# A nanobody on the helices of a phasin

The surface covered by this binder was helical, with small and hydrophobic side chains bordered by charged ones. It belonged to a phasin family protein from an unclassified member of the Hyphomicrobiales, and the sequence may represent just one domain.

Target: MATEPLSRAVPNEVRDFADRSVEQARKAFGSFMGVVNAAIESESPTAATSSEPAADLSRLALDFAERNVQGAFALAHDMVHATEVSQLLELQREFLETQMKALKNQLRTLERQNEDKRPEVKRP

Starting nanobody: QVQLVESGGGSVQPGGSLRLSCVVSGYTFSYYTVGWFRQVPGKGLEWVSGINLLVDNKYYADSVKGRFTISQDNAKNTVYLQMNSLKPEDTAMYYCAAGRGFRVPGGRYDYWGKGTQVTVSS

Backbone model:
């Protein structure tokens, strides 16, 4: 049994629809995040000018979450344009490796930000 | 419409430095990768460096690793390529390119600049 290329297994019309769907979802998410960020800024006027550590940590976490979702859309874009099944597998592997590294860096950043907020305590 | 404009090219002596800039006009969030490519007349394009802007992952061809540094300034929609310890073999037309995908080496780049010349000679 011969393995067909993705270009034959997925008609061009379906691939075009998938590409448009991914781009529309990406734009909708971006617009939604814009509204969320604006609402946060207007709902808490003192928070907008505050150096309160908990508010800064929350904004940083939200930024990382948005970036991770946008990363998933970037993966979807590459998958829609793949022409062989082996490309899909490699994309998924590379994405996982990249996201694991990014998550470790994001967690380290959040932990450093949280540690900087604590009152100074002498450590052994 | 997305446009990429390179600048910062010029002539330098071997061992010199240049910084290239790639400004993406249009303030689009649809691009997530930027790559630098170079071409010597009569030869194919060579990938030099690239960056995944979402996670700030940076990649370099072996021929430039340790000498070139890629970076981004989100506020200015600009990607930089700092080129140090330049050699005559670095002489080429340098192009920046942008893609909406995740991959940097071997990625799909849909938008291209017109290029900026870098010449390294005595």
């Amino acid at each position: 049994m011969a393995t067909e290329p993705l270009s034959r297994a997925v008609p061009n019309e379906v691939r075009d629809f998938a590409d448009r769907s991914v781009e529309q979802a990406r734009k909708a998410f971006g617009s939604f995040m814009g509204v969320v960020n604006a609402a946060i800024e207007s709902e808490s006027p003192t928070a907008a000018t505050s150096s309160e550590p908990a508010a800064d940590l929350s904004r940083l976490a939200l930024d990382f979450a948005e970036r991770n979702v946008q990363g998933a859309f970037a993966l979807a874009h590459d998958m829609v344009h793949a022409t062989e099944v082996s490309q899909l597998l490699e994309l998924q592997r590379e994405f996982l490796e990249t996201q694991m590294k990014a998550l470790k860096n994001q967690l380290r950043t959040l932990e450093r930000q949280n540690e900087d907020k604590r009152p100074e305590v002498k450590r052994p | 419409q997305v446009q990429l404009v390179e600048s910062g090219g010029g002539s330098v002596q071997p061992g010199g430095s240049l910084r290239l800039s790639c400004v993406v006009s249009g303030y689009t969030f649809s691009y997530y990768t930027v790559g630098w490519f170079r071409q010597v007349p009569g030869k194919g394009l060579e990938w030099v460096s690239g960056i995944n802007l979402l996670v700030d992952n940076k990649y370099y061809a072996d021929s430039v690793k340790g000498r070139f540094t890629i970076s981004q300034d989100n506020a200015k929609n600009t990607v930089y390529l700092q080129m140090n310890s330049l050699k005559p073999e670095d002489t080429a037309m340098y192009y920046c390119a942008a893609g909406r995908g995740f991959r940097v080496p071997g990625g799909r780049y849909d938008y291209w600049g017109k290029g900026t010349q870098v010449t390294v000679s005595s």

All structures were computed, and every statement about binding came from a prediction for the interface, never from a measurement. Numbering runs sequentially along each chain, not by an antibody scheme. Substitutions always refer to the binder, and each mutant was built from, and compared with, the best design so far.

## CDR3 and the surrounding loops

Owing to Y59I and R100S, the first mutant was predicted to form a weaker complex. The binder's R100, in CDR3, had formed a salt bridge with target E23, lain against H77 and made a backbone hydrogen bond with R26. Its Y59, in CDR2, had only grazed target T98. Serine lacks arginine's reach and charge, making R100S the likelier cause, but no reliable pose emerged to show this. The starting design was kept.

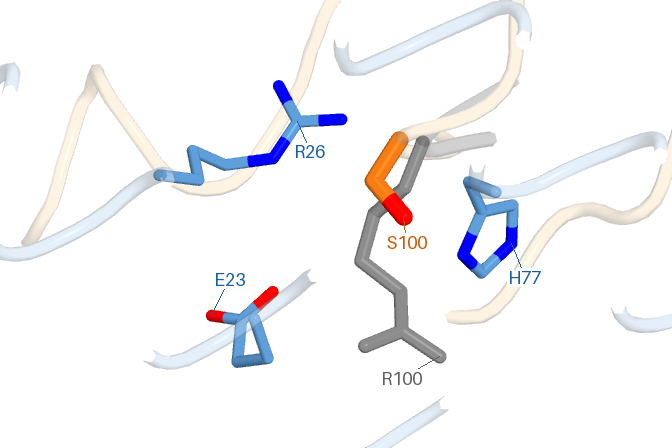
R100S beside target E23, R26 and H77, with the old side chain gray, the new one orange and target residues blue. The close-ups each come from a single predicted structure, whose polar contacts are dashed; the discussion ignores those that don't recur across predictions.

What F102Y and R108S did, basically, was boost predicted binding. The binder's F102 had sat among target A74, E94, F95 and T98. Tyrosine kept the ring and the backbone hydrogen bond to target D78, traded contact with E94 for G71, and added a hydrogen bond to Q99. A hydroxyl plausibly suited this hydrophobic patch with a polar edge, although the pairing left the credit uncertain. S108 gave up the arginine's contact with target H81, while binder Y32 reached target A74 and binder L53 gained a backbone hydrogen bond with R67. Both substitutions were carried forward.

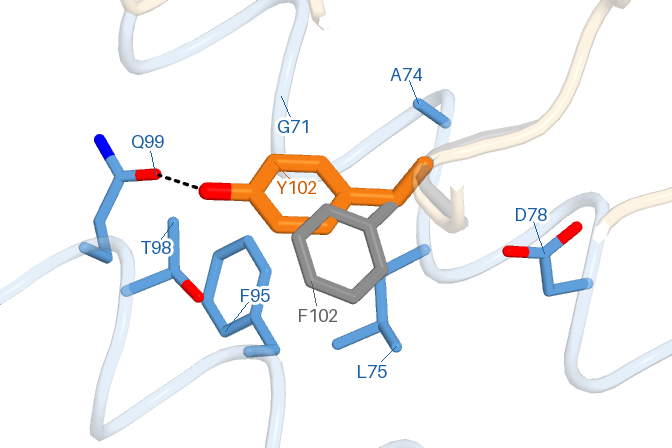
F102Y among target G71, A74, D78, F95, T98 and Q99.

Next came Y32V and P105R, and with them predicted binding improved. In CDR1, Y32 had rested on target R26, Q70 and A74 and hydrogen-bonded to Q70, whereas valine touched only A74. Neither proline nor arginine at binder position 105 held a steady contact. The contacts therefore did not explain the gain, which may have involved loop shape. This mutant became the best design so far.

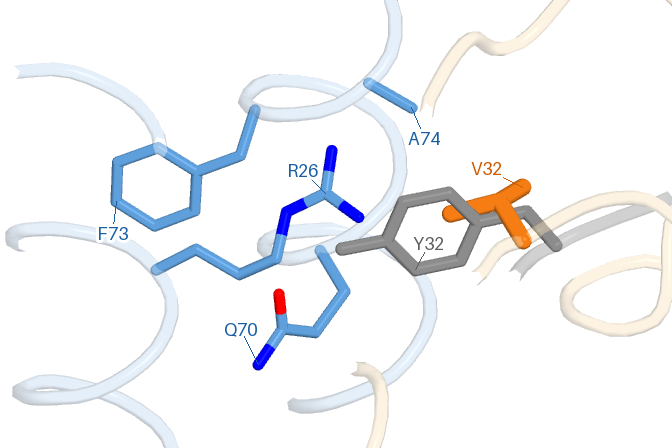
Y32V near target R26, Q70, F73 and A74.

## The flanks of the site

Where S30V and L54Y were made, the binder's predicted affinity fell sharply. Position 30 only brushed target R26, before and after. In CDR2, L54 had lain against target R67 and Q70, with a backbone hydrogen bond to R67. Tyrosine added contact with G71 but lost that bond, and binder F29 lost its hold on target R26 and Q70. The larger ring may have displaced the neighbouring loops. Neither substitution was kept.

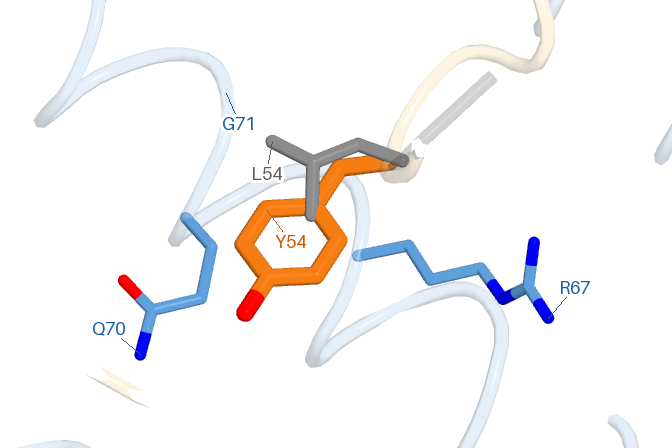
L54Y beside target R67, Q70 and G71.

From what the model said, Y27H and S108R likely enhanced binding. Binder position 27 had no steady target contact with either residue. S108 had skimmed target H77, and restoring arginine recovered the contact with H81. The long side chain offered a reasonable explanation, though an indirect effect of H27 remained possible. Both substitutions entered the best design so far.

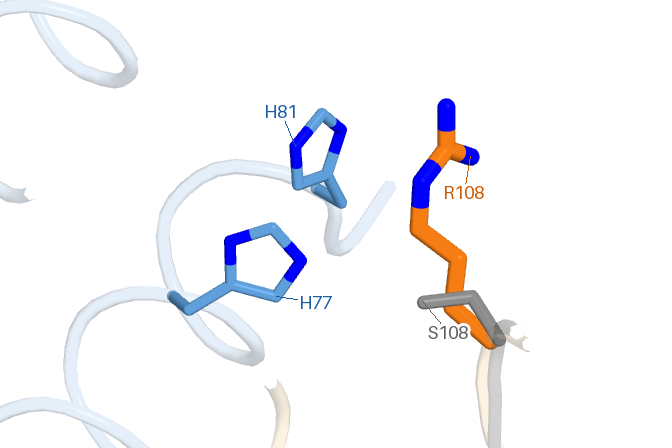
S108R near target H77 and H81.

Owing to V55P and G101S, the modelled complex weakened greatly. The binder's V55 had rested on target A102, and its G101 had lain lightly against A74, H77 and D78. Proline restricts the backbone, while serine adds a side chain where glycine had none. Either could have disturbed the fit, but the mutant had no dependable pose and was discarded.

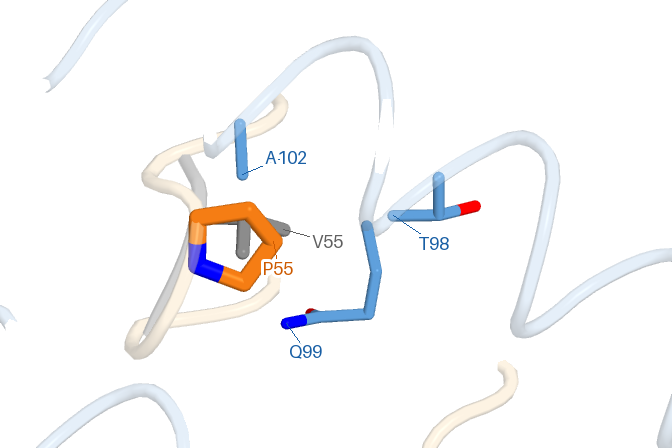
V55P near target T98, Q99 and A102.

What L54Y and R100Y did was greatly reduce predicted binding. In the best design so far, L54 lay on target R67 and Q70, and R100 on target H77. Both gave way to broad, rigid rings, and the binder could no longer be placed reliably. This repeated the poor showing of tyrosine at position 54 without separating it from R100Y, and neither was retained.

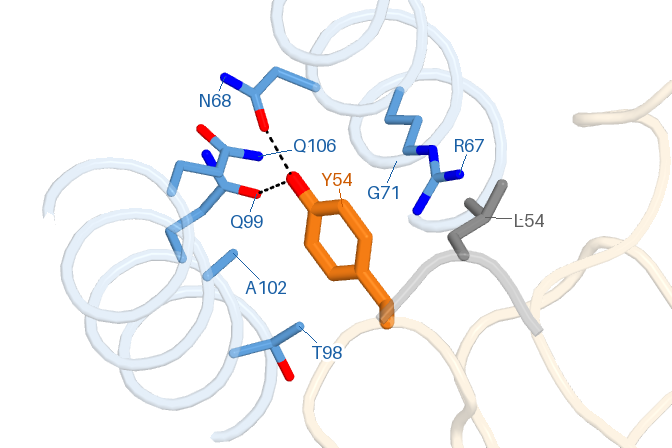
L54Y with target R67, N68, G71, T98, Q99, A102 and Q106.

## The middle of the helical face

For L54P and Y102N, the prediction was that binding worsened severely. Binder Y102 had covered target G71, A74, F95 and T98, hydrogen-bonded to Q99, and made backbone hydrogen bonds with A74 and D78. Asparagine is too small and polar to replace such a ring, and proline could hardly reproduce leucine's reach toward target R67 and Q70. These remained inferences, since no trustworthy pose was found. The mutant was dropped.

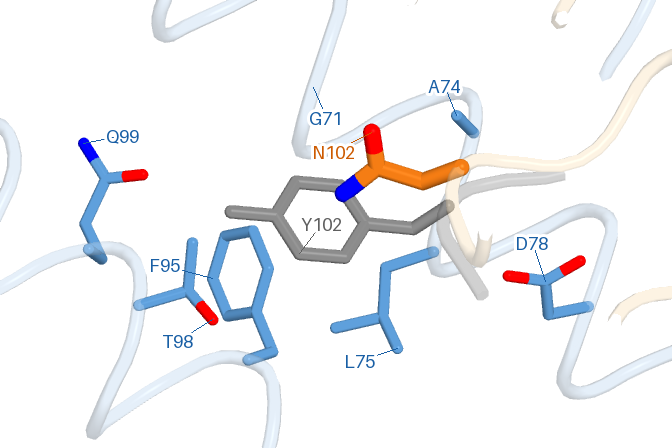
Y102N among target G71, A74, L75, D78, F95, T98 and Q99.

Where R100L and G101R were made, predicted affinity dropped steeply. The pair shifted the arginine one place along CDR3, away from its contact with target H77 and into glycine's position beside A74, H77 and D78. A salt bridge with D78 might have seemed possible, but no convincing pose formed. There was perhaps too little room for the side chain. The best design so far stood.

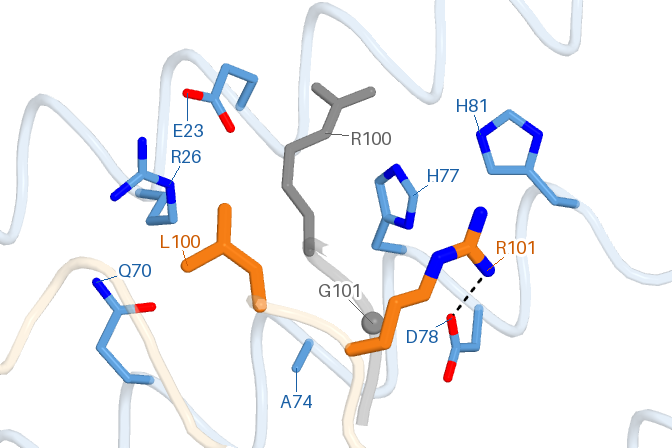
R100L and G101R near target E23, R26, A74, H77 and D78.

According to the model, F29I and G101V likely diminished binding by a wide margin. The binder's F29 had spread over target E66, R67 and Q70, with a backbone hydrogen bond to R26. Isoleucine offered less flat surface for those long side chains, and valine put a branched group close to the target helix. Without a reliable pose their effects could not be separated, and both were left behind.

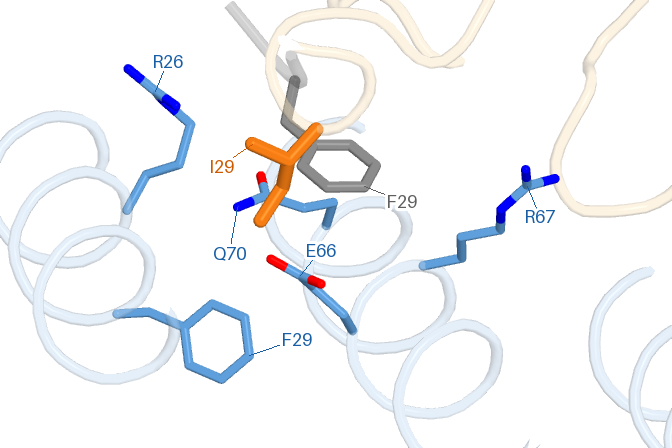
F29I near target R26, E66, R67 and Q70.

## The polar edges

With Y59N and D110T, the complex was predicted to hold about as well as before. Binder Y59 had only grazed target E94 and T98, and binder D110 had only grazed H77. Neither replacement made steady contact, while binder R100 regained its salt bridge with target E23. Both positions appeared peripheral, which also pointed to R100S as the trouble in the first mutant. The best design so far was unchanged.

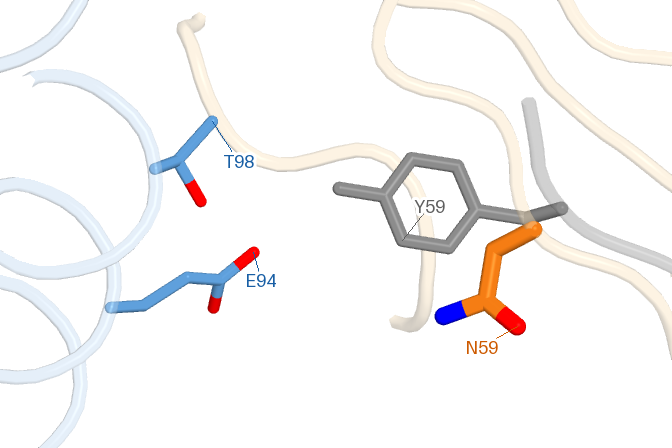
Y59N near target E94 and T98.

What L54E and R103V did was cut predicted binding drastically. The binder's R103 had formed a salt bridge with target E94, rested on L91 and made a backbone hydrogen bond with D78. Valine could supply neither the charge nor the length. Glutamate at position 54 might have paired with target R67, but it also replaced a hydrophobic contact and brought a negative charge near E66. No credible pose resulted, and the pair was rejected.

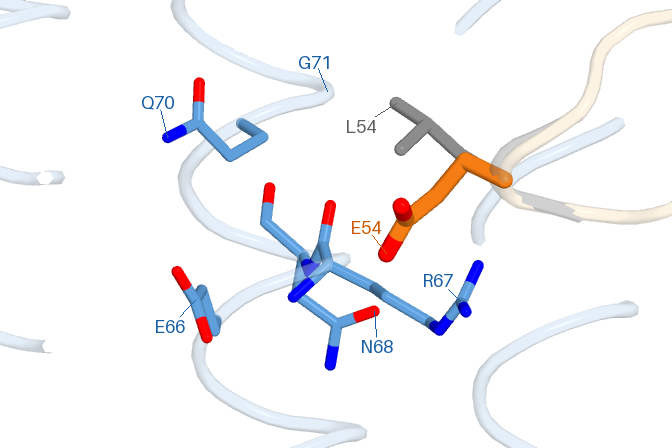
L54E, laid onto the earlier design's pose, beside target E66, R67, Q70 and G71.

Then came N57Q and Y102T, with which predicted binding became much worse. Binder N57 had touched target T98, a contact the longer glutamine failed to hold. T102 lay against target A74 and L75 and hydrogen-bonded to D78, but lost the tyrosine's contacts with G71, F95, T98 and Q99. Together with Y102N, this suggested that a small polar residue could not stand in for the ring. Neither substitution was kept.

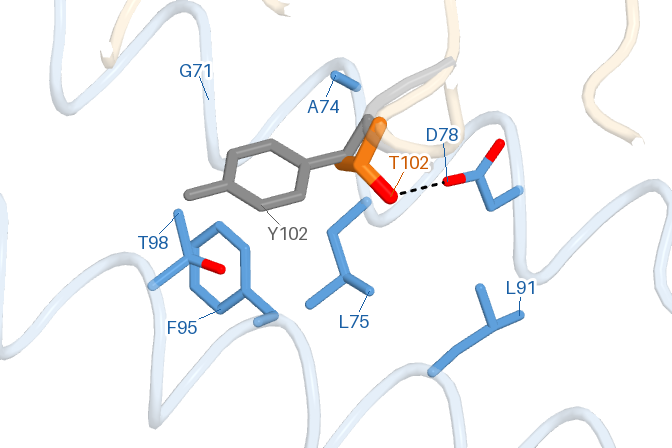
Y102T among target G71, A74, L75, D78, F95 and T98.

## Where the loops meet the helices

Where V55P and G101A were made, expected affinity fell a long way. P55 merely brushed target T98, Q99 and A102, whereas valine had sat firmly on A102. The binder's A101 touched target A74, H77 and D78 as lightly as glycine had. The looser CDR2 contact may have mattered, as may a loss of backbone freedom in CDR3. This mutant was also set aside.

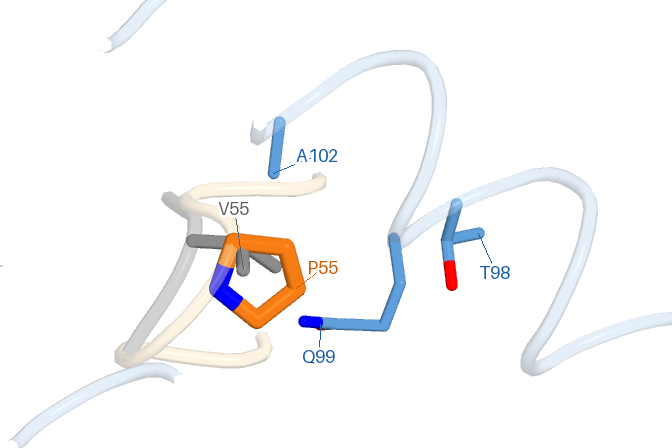
V55P beside target T98, Q99 and A102.

The model indicated that N57D and R100S likely diminished binding. D57 stayed on target T98 and gained a salt bridge with K101, while S100 still touched target H77 and made a backbone hydrogen bond with R26. However, binder F29 lost its bond to target R26 and its contact with R67, and binder L53 lost its bond to R67. The new salt bridge apparently did not offset these losses, and the pair was not adopted.

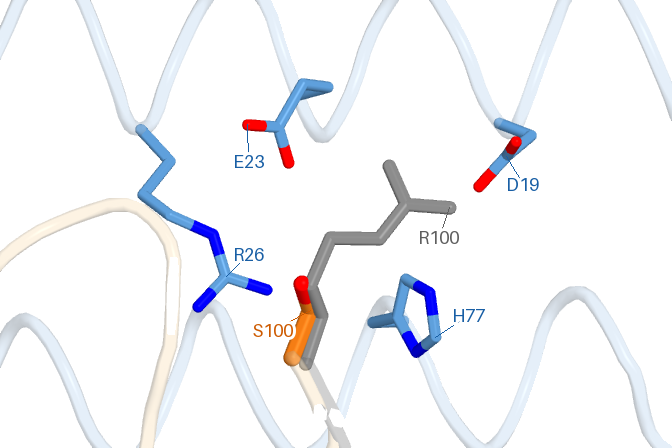
R100S near target D19, E23, R26 and H77.

Owing to F29I and R103S, the predicted complex weakened. I29 held none of phenylalanine's contacts. S103 kept the backbone hydrogen bond with target D78, but lost L91 and exchanged the salt bridge with E94 for a hydrogen bond. Binder L53 lost its bond to target R67, while binder R100 gained bonds to target E23 and R26, and binder R108 to H81. The mutant was not kept, though its smaller decline suggested that G101V had added to the earlier loss with F29I.

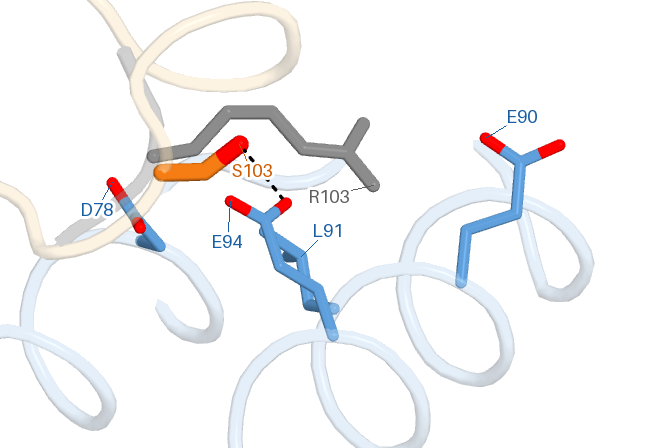
R103S near target D78, E90, L91 and E94.

What F29W and G101A did was lower predicted binding substantially. Tryptophan kept the backbone hydrogen bond with target R26, but left E66, R67 and Q70 for target K27, G30 and S31. A101 still made only light contact, yet its neighbour Y102 lost the backbone bond with target A74 and exchanged packing on T98 for a hydrogen bond. Binder L53 again lost target R67, although binder R100 engaged E23 and R26. Either substitution could have shifted the fit, and both were discarded.

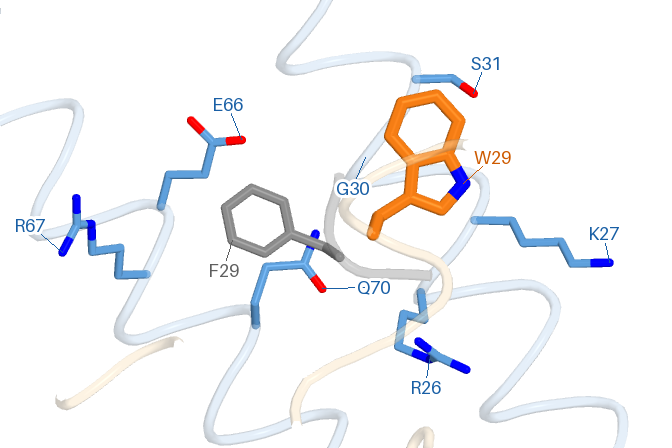
F29W with target R26, K27, G30, S31, E66, R67 and Q70.

## What this surface asked of a binder

The best design overall carried Y27H, Y32V, F102Y and P105R, with position 108 returned to arginine. It was predicted to bind far better than the starting nanobody, through a confidently modelled interface.

Final nanobody: QVQLVESGGGSVQPGGSLRLSCVVSGHTFSYVTVGWFRQVPGKGLEWVSGINLLVDNKYYADSVKGRFTISQDNAKNTVYLQMNSLKPEDTAMYYCAAGRGYRVRGGRYDYWGKGTQVTVSS

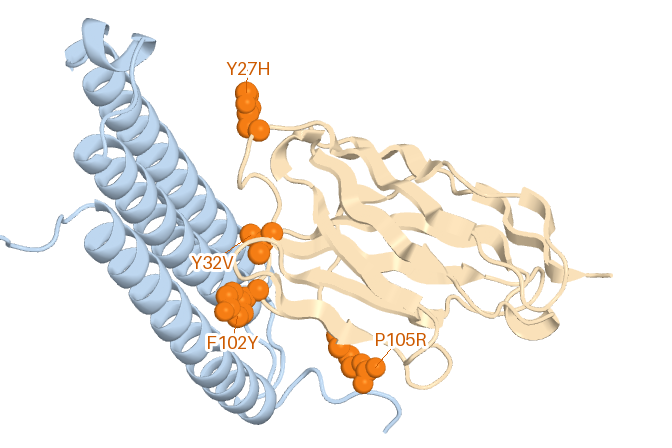
The whole final complex, with the target pale blue, the binder pale orange and side chains differing from the start as orange spheres.

The predictions favored an aromatic residue at binder position 102, with tyrosine covering target G71, A74, F95 and T98 and reaching Q99. Around it they favored long, positive side chains: R103 for target L91 and E94, R100 for H77 and sometimes E23, and R108 for H81. In the other loops they favored F29 and L54 against target R67 and Q70, and compact valines at 32 and 55 against target A74 and A102. Binder N57 rested on target T98, while positions 59 and 110 appeared tolerant.

The predictions argued against small polar residues at 102, shortening the arginines at 100 and 103, proline at 54 or 55, tyrosine or glutamate at 54, and isoleucine or tryptophan at 29. Every mutant that replaced G101 fared far worse, so glycine was the safest choice there. Because substitutions always came in pairs, these preferences remained inferences from recurring patterns.